The target was the protease core of human calpain-13, a member of the calpain family of cysteine proteases. The binding site was its active-site cleft, together with the flanking loops and a neighboring patch of β-sheet.

Target sequence: TFKDETFPAADSSIGQKLLQEKRLSNVIWKRPQDLPGGPPHFILDDISRFDIQQGGAADCWFLAALGSLTQNPQYRQKILMVQSFSHQYAGIFRFRFWQCGQWVEVVIDDRLPVQGDKCLFVRPRHQNQEFWPCLLEKAYAKLLGSYSDLHYGFLEDALVDLTGGVITNIHLHSSPVDLVKAVKTATKAGSLITCATPSGPTDTAQAMENGLVSLHAYTVTGAEQIQYRRGWEEIISLWNPWGWGEAEWRGRWSDGSQEWEETCDPRKSQLHKKREDGEFWMSCQDFQQKFIAMFICSEI

Starting nanobody: QVQLVESGGGLVQPGGSLRLSCAASGFTTSTFRSYTLGWFRQAPGQGLEAVAAITSSGGRTYYADSVKGRFTISRDNSKNTLYLQMNSLRAEDTAVYYCAAHPGYGTYYTELYDYWGQGTLVTVSS

Modelled complex:
């Protein structure tokens, strides 16, 4: 099987920042076949943002962009290509990123950094053994230099690196914006949409009492005008690349909230899917108060 | 509340070097470490241009193409200070340089920076 000499299964590929910050020792690299859980898959079922689960690097800026990208068939086909652990498998995987005006192919071996048989960074979904997100994260780490170079990146870079597109940025506290119109227009055009919370009391991302995570990036997955009591409210849906329901919004329109019980909107069951998968709704008013920036990345 | 003060500007010959500093103060609900910081410049008759930016942890940097390899951004979180080392200066680098801070995740777009210094003039002339 292939062994990549330019991004080896070694501490240099992780980088000193993460090795020191996380106090990592005894890091072993394994191919997916050597992990417990059964036969590995590159893609199992359809590609979705729910296949992604952030691990030890603070790379939500990348994973949020990737979450949005999963809804665009042309970009995800361009990036992921057709690959598998069975057909013509040699331990080699390829991905494409936009760099300096052109699509660049990044080739990796499939040795992933683990500790105790669990991936240190993006993890495969628990029961599916689906590895495309882990391998894509490794490829992006290789592109940037190391896994440490994923740690707290620039929101714009991931969007451009995945698409070659043009970014519109919105300061949510100082810009007038019709959020529902902006999100619907961008979604219809196949644009990627991400957003970010401001810094909290520390220099790291932390779950807050209201369920949002400070210093963190989210995917914007939809926006709607919904019937509520005697009027209409605007709501927006977000996806947290942590991938767990424990860090989901707990205010108005959150999963299980009074607003969902009281709405008579005929789309209620379509819009409200109570899952602990990192996706949730909130009012656009709360969104504009709690988030600081939104990014829309569109084709040229 | 957050205050940024630049220093180190001046007149320099082409090919010369300058080091700009930006002292930050006035943090109440967050720390200097949690801000994304940047240097921006405005040449006479021109718009504001991003020069360099550095993420909250200091792990990632951004540089405009026009300054890559010549300028180095850095931060000293213990002194609440941002730096810009400018080497191999050219006449085109003449501008007022501004230090700025974004209270959130990394960005280098000027529209997202909330706090700005007064600026320091850099003149590159023979």
């Amino acid at each position: 099987t292939f062994k990549d000499e330019t991004f080896p299964a070694a501490d240099s590929s992780i980088g000193q920042k993460l090795l020191q910050e996380k106090r990592l020792s005894n890091v072993i690299w394994k191919r997916p076949q050597d992990l417990p859980g059964g036969p590995p898959h590159f893609i199992l079922d359809d590609i979705s943002r729910f296949d992604i689960q952030q691990g030890g690097a603070a790379d939500c800026w990348f994973l949020a962009a990737l979450g949005s990208l999963t809804q665009n068939p042309q970009y995800r086909q361009k990036i992921l290509m057709v690959q598998s652990f069975s057909h013509q498998y040699a331990g080699i995987f390829r991905f494409r990123f936009w760099q300096c005006g052109q699509w660049v192919e990044v080739v990796i071996d499939d040795r992933l950094p683990v500790q105790g048989d669990k991936c240190l960074f993006v993890r495969p979904r628990h029961q599916n053994q689906e590895f495309w997100p882990c391998l894509l994260e490794k490829a992006y780490a290789k592109l940037l230099g190391s896994y440490s170079d994923l740690h707290y990146g620039f929101l714009e870079d991931a969007l451009v690196d995945l698409t070659g597109g043009v970014i519109t940025n919105i300061h949510l506290h100082s810009s007038p914006v019709d959020l529902v119109k902006a999100v619907k227009t961008a979604t219809k055009a196949g644009s990627l949409i991400t957003c970010a919370t401001p810094s909290g009391p520390t220099d790291t991302a932390q779950a807050m009492e209201n369920g949002l995570v400070s210093l963190h990036a989210y995917t914007v997955t939809g926006a709607e005008q919904i019937q509520y009591r005697r009027g209409w409210e605007e709501i927006i849906s977000l996806w947290n690349p942590w991938g767990w329901g424990e860090a989901e919004w707990r205010g108005r329109w959150s999963d299980g909230s009074q607003e969902w019980e009281e709405t008579c909107d005929p789309r209620k069951s379509q819009l409200h899917k109570k899952r602990e998968d990192g996706e949730f709704w909130m009012s656009c008013q709360d969104f504009q108060q709690k988030f600081i920036a939104m990014f829309i990345c569109s084709e040229i | 509340q957050v205050q940024l003060v630049e220093s180190g500007g001046g007149l320099v010959q082409p090919g010369g070097s300058l080091r700009l500093s930006c002292a930050a103060s006035g943090f109440t609900t967050s720390t200097f470490r949690s801000y994304t910081l940047g240097w921006f410049r405005q040449a006479p008759g021109q718009g504001l241009e991003a020069v360099a930016a550095i993420t909250s942890s200091g792990g990632r940097t951004y540089y405009a193409d026009s300054v890559k390899g010549r300028f180095t951004i850095s931060r000293d979180n213990s002194k609440n200070t941002l730096y810009l080392q400018m080497n191999s200066l050219r006449a085109e680098d003449t501008a007022v340089y501004y230090c700025a801070a974004h209270p959130g995740y990394g960005t280098y777009y000027t529209e997202l920076y909330d706090y700005w210094g007064q600026g320091t003039l850099v003149t590159v002339s023979s």

Residues are numbered sequentially along each chain, without an antibody numbering scheme. Every structure and outcome here was computed, and none was measured.

In the starting model, the binder's CDR3 placed Y105 in the cleft against target C60, W61 and H216, then ran past target E156 to the sheet around H171. CDR2 covered target Y152 to F154, while CDR1 met the target loop from S199 to D203. Each mutant was compared with the baseline, the best design up to that point.

## Mutant 1: Y105F+T107S

The CDR3 replacements Y105F+T107S left predicted affinity about the same, and the starting design remained the baseline. Lacking a hydroxyl, F105 lost the hydrogen bond to the backbone of target A58, but its ring still lay against C60, W61 and Y152. Binder S107 preserved the hydrogen bond to target E156. A ring at 105 and a small hydroxyl side chain at 107 therefore seemed sufficient.

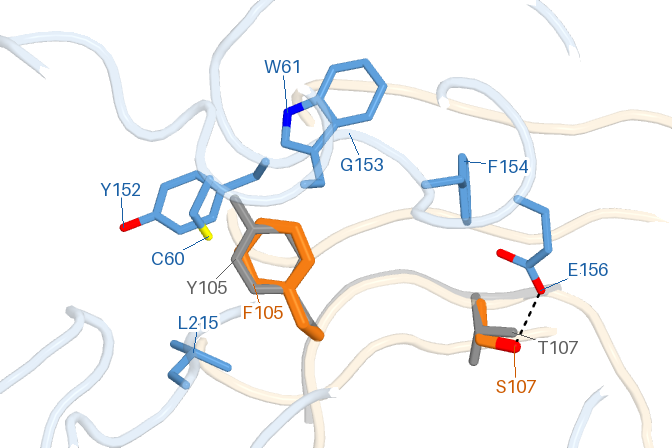
Y105F+T107S near target C60, W61, Y152 and E156, with old side chains gray, new ones orange and target residues blue. Throughout, dashed lines are the polar contacts of just the one model drawn; the discussion ignores those that don't recur across predictions.

## Mutant 2: T31P+S56H+G58H

T31P+S56H+G58H, spanning CDR1 and CDR2, was strongly disfavored by the calculation and dropped. Binder T31 had only grazed target P201, S56 had brushed target Y152 and L215, and G58 had made no lasting contact. The mutant could not be placed reliably, and those sparse contacts did not explain why.

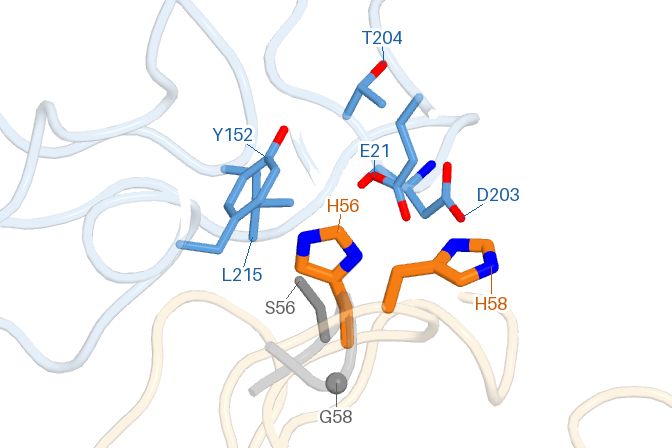
S56H+G58H with target E21, Y152, D203 and L215.

## Mutant 3: R33N+S34T+G104T

Predicted affinity was far lower with R33N+S34T+G104T, which was discarded. Binder R33 had formed a salt bridge with target D203, and the backbones of S34 and G104 had hydrogen-bonded to target S199. No dependable binding mode emerged. Losing the charge or crowding the glycine position beside Y105 could have been responsible, but the replacements were not separated.

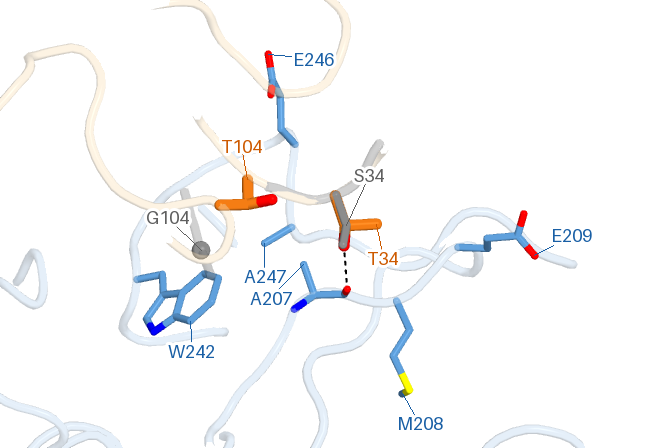
S34T+G104T, with the old binder laid onto the new pose, near target M208, E209, W242 and E246.

## Mutant 4: S30Y+S56N+E111D

The calculation favored S30Y+S56N+E111D, making it the new baseline. In CDR1, S30 had hardly reached target G200, whereas the larger Y30 rested on it and hydrogen-bonded to the S199 backbone. Binder N56 remained peripheral, and the shorter D111 drew back from target N169. The tyrosine offered the most visible explanation, although the gain belonged to the trio.

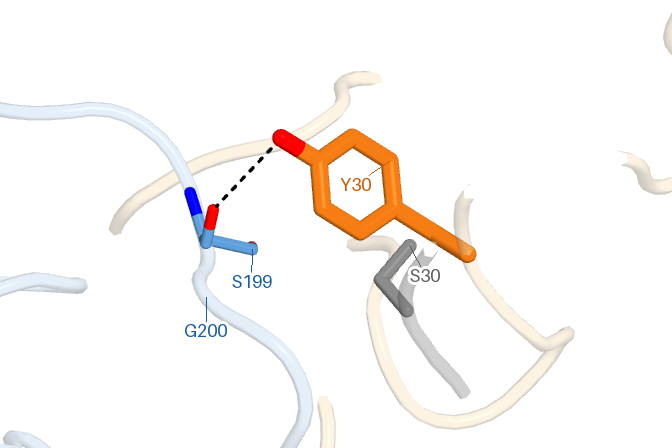
S30Y beside target S199 and G200.

## Mutant 5: Y30S+T107S+D111E

Y30S+T107S+D111E gave slightly lower predicted affinity and was not kept. Restoring serine at binder position 30 removed the contacts with target S199 and G200. S107 still bonded to target E156, and either acid at 111 merely skimmed target N169 and H171. This pattern suggested a modest contribution from Y30.

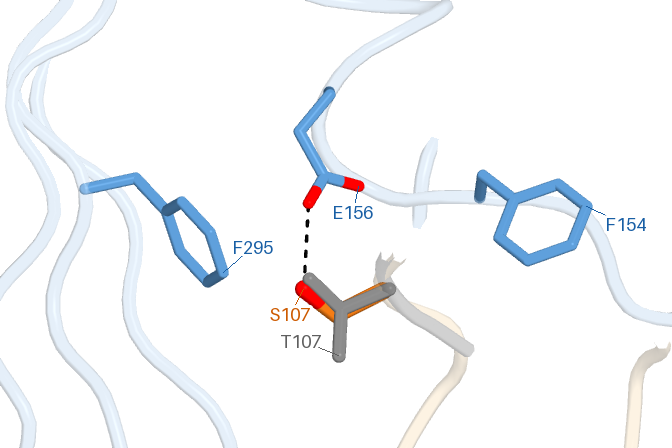
T107S with target F154, E156 and F295.

## Mutant 6: T29P+L37M+L112M

T29P+L37M+L112M made no clear difference to predicted affinity, so the baseline stood. In CDR3, L112 had lain against target H171, A293 and F295, and the longer, flexible methionine also reached N169 and I170. Binder P29 only grazed target P201, M37 stayed off the interface, and Y30 lost its hydrogen bond. Broader coverage of the sheet brought no net benefit in this combination.

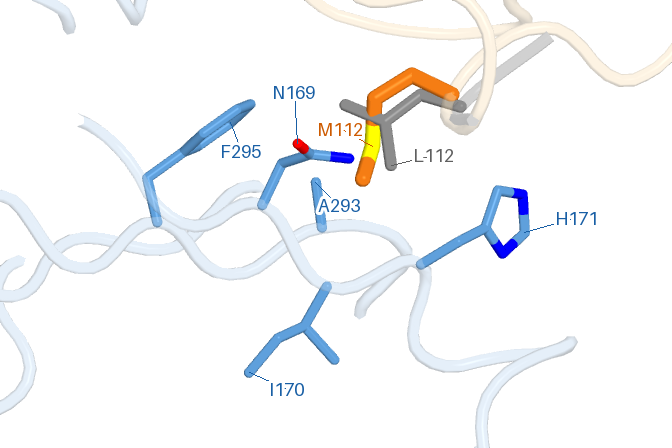
L112M against target N169, I170, H171, A293 and F295.

## Mutant 7: T31P+G58H

The pair T31P+G58H was heavily disfavored by the calculation and set aside. Neither original residue had held a steady contact with the target, yet the mutant had no reliable placement. An effect on loop shape was plausible, since proline restricts the backbone and glycine permits turns that other residues adopt poorly.

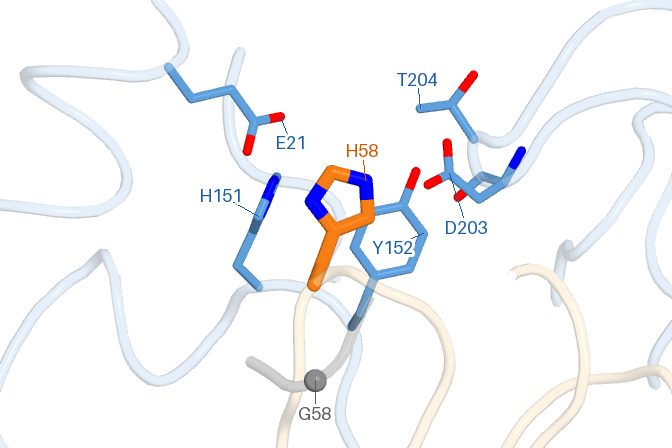
G58H, with the old binder laid onto the new pose, near target E21, H151, Y152 and D203.

## Mutant 8: L37M+N56R+L112M

With L37M+N56R+L112M, predicted affinity was probably lower, and the baseline was retained. Binder R56 turned a glancing contact with target D203 into a salt bridge and a hydrogen bond to its backbone. M112 again spread over the sheet, and M37 made no steady contact. However, binder G104 lost its backbone hydrogen bond to target S199, which may have offset some of the new interactions.

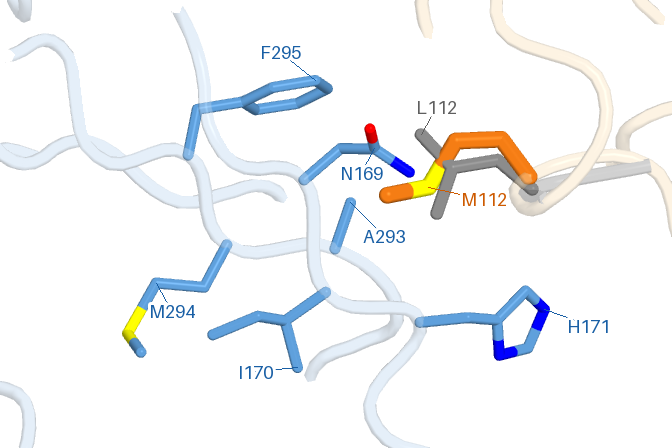
L112M among target N169 to H171 and A293 to F295.

## Mutant 9: G106A+L112M

The calculation was indifferent to G106A+L112M, which was not carried forward. Binder A106 kept the backbone hydrogen bond with target L155 and added contact with F154, so there appeared to be room for a methyl group. M112 made its wider contacts. The bond from binder G104 to target S199 disappeared here too, suggesting that its loss alone did not explain mutant 8.

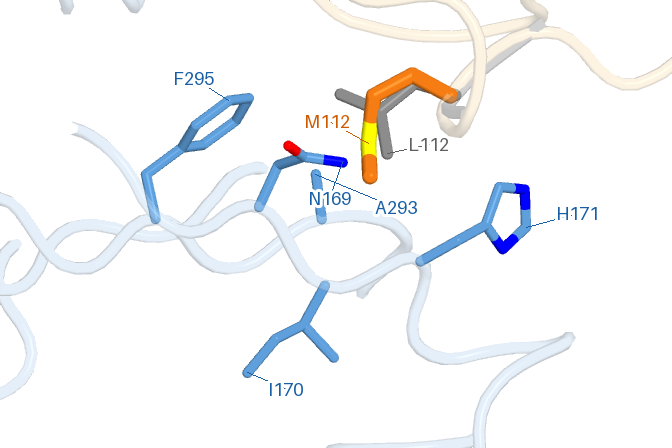
L112M with target N169, H171, A293 and F295.

## Mutant 10: S34T+S57Q+L112M

Predicted affinity was higher for S34T+S57Q+L112M, which became the baseline. Binder T34 retained the backbone bond to target S199 and, with its extra methyl group, nestled against T202 and D203. Where S57 had made only fleeting contact, the longer Q57 lay on target Y152 and hydrogen-bonded to both K17 and the D203 backbone. Binder N56 also gained a bond to that backbone.

M112 covered the sheet just as in earlier mutants that had brought no gain, making positions 34 and 57 the likelier contributors. S34T also now looked an unlikely cause of the drop in mutant 3.

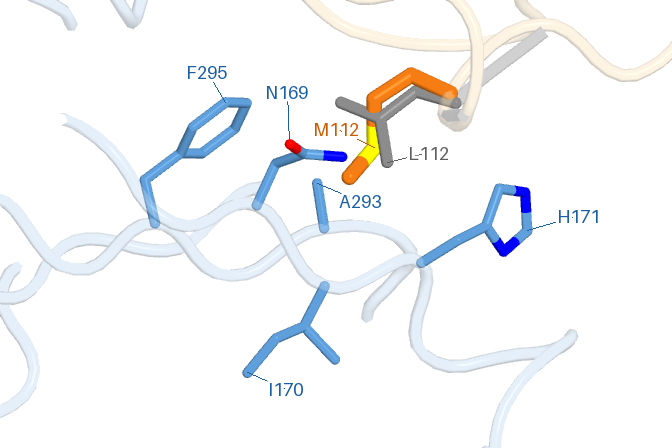
L112M beside target N169, I170, H171 and F295.

## Mutant 11: T29S+N56H

T29S+N56H was slightly favored by the calculation and was adopted as the baseline. Binder position 29 stayed clear of the target. H56 kept the hydrogen bond to the target D203 backbone while fitting against Y152, D203 and L215. Its compact polar ring probably suited this mixed aromatic, acidic and aliphatic surface. Histidine had also appeared here in mutant 2, but alongside a pair that was strongly disfavored without it.

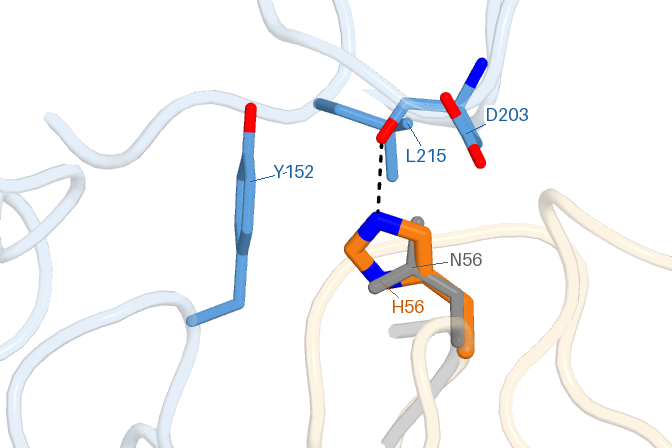
N56H among target Y152, D203 and L215.

## Mutant 12: T31P+T34S+Q57S

T31P+T34S+Q57S lowered predicted affinity slightly and was not retained. Binder S34 gave up the packing against target T202 and D203, and S57 lost the glutamine's hydrogen bonds. P31 settled against target P201, and R33 regained its salt bridge with target D203. Because the complex accommodated P31 here, G58H became the likelier cause of the large losses in mutants 2 and 7.

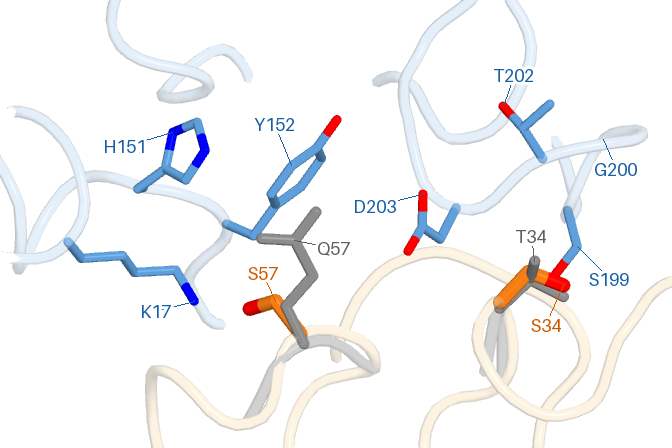
T34S+Q57S near target K17, Y152, S199, T202 and D203.

## Mutant 13: T34Y+T55Y+P103L

The calculation strongly disfavored T34Y+T55Y+P103L, and the baseline was unchanged. Binder T34 and P103 had both held target S199 through their backbones, P103 had also touched target I292, and T55 had sat against target G153 and F154. No trustworthy arrangement was found for the mutant. Larger side chains may have overfilled these close-fitting positions, though no single replacement could be blamed.

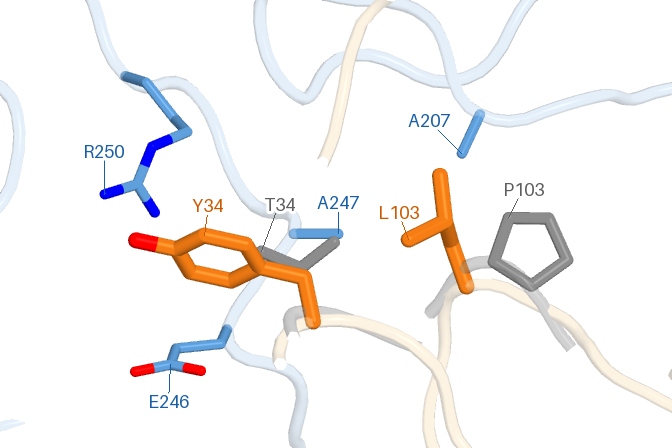
T34Y+P103L, with the old binder laid onto the new pose, near target A207, E246, A247 and R250.

## Mutant 14: T31P+Q57S

Predicted affinity was essentially unchanged by T31P+Q57S, so neither replacement was kept. Binder P31 again met target P201, and S57 hydrogen-bonded to target K17 while giving up the glutamine's contacts with Y152 and D203. This mutant differed from mutant 12 only in retaining T34, which pointed to a small advantage for threonine over serine there. Q57 appeared replaceable, at least alongside P31.

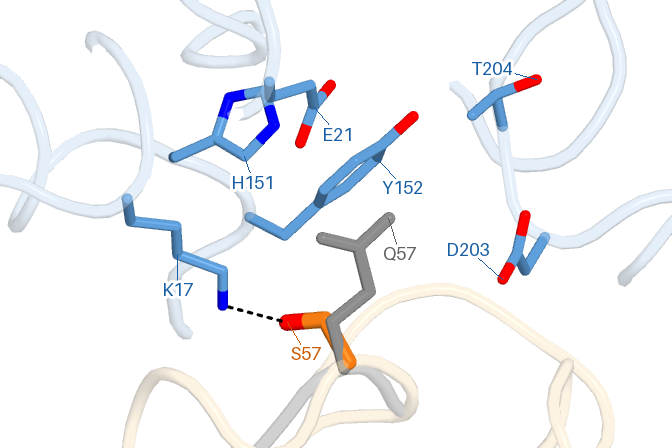
Q57S with target K17, H151, Y152 and D203.

## Mutant 15: T31P+Q57Y+T110P

T31P+Q57Y+T110P came out about level with the baseline in the calculation and was not adopted. Binder Y57 lay across target K17, H151, Y152 and D203, exchanging the glutamine's hydrogen bonds for one to E21. P31 touched target P201 as before. Binder position 110 remained out of contact, but neighboring Y109 lost its backbone bond to target E156, so gains and losses may have cancelled.

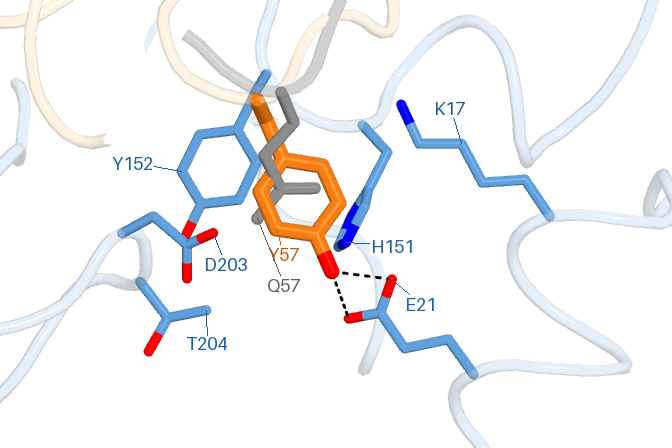
Q57Y near target K17, E21, H151, Y152 and D203.

## The resulting design

The best design was mutant 11, which carried T29S+S30Y+S34T+S56H+S57Q+E111D+L112M relative to the start. Its predicted affinity was far higher than that of the starting nanobody, and its interface was modelled with confidence.

Final sequence: QVQLVESGGGLVQPGGSLRLSCAASGFTSYTFRTYTLGWFRQAPGQGLEAVAAITHQGGRTYYADSVKGRFTISRDNSKNTLYLQMNSLRAEDTAVYYCAAHPGYGTYYTDMYDYWGQGTLVTVSS

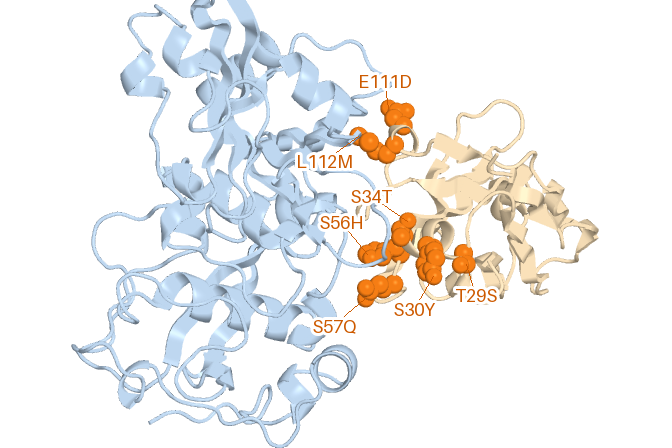
The whole final complex, with the target pale blue, the binder pale orange and side chains that differ from the start as orange spheres.

## What this target wants from a binder

The predictions favored preserving the CDR3 core: an aromatic ring at 105 in the cleft, a small hydroxyl side chain at 107 for target E156, and Y108 and Y109 along target F154, E156 and I167. Compact residues at binder 103, 104 and 106 supplied backbone hydrogen bonds to target S199 and L155. On the sheet, either leucine or methionine served at binder 112, while D114 bonded to target H171.

Around that core, the favored designs engaged the target loop from S199 to D203 more fully. Threonine at binder 34 had the clearest support, followed by histidine at 56. Tyrosine at 30 may have helped, although its contacts did not persist in the final model. Binder position 57, facing target K17, accepted polar side chains of quite different sizes.

The predictions argued against histidine in place of binder G58, against combined bulk at 34, 55 and 103, and against changing R33 and G104 together. Arginine at 56 was doubtful despite its salt bridge. Each of these cautions was inferred from mutants carrying more than one replacement.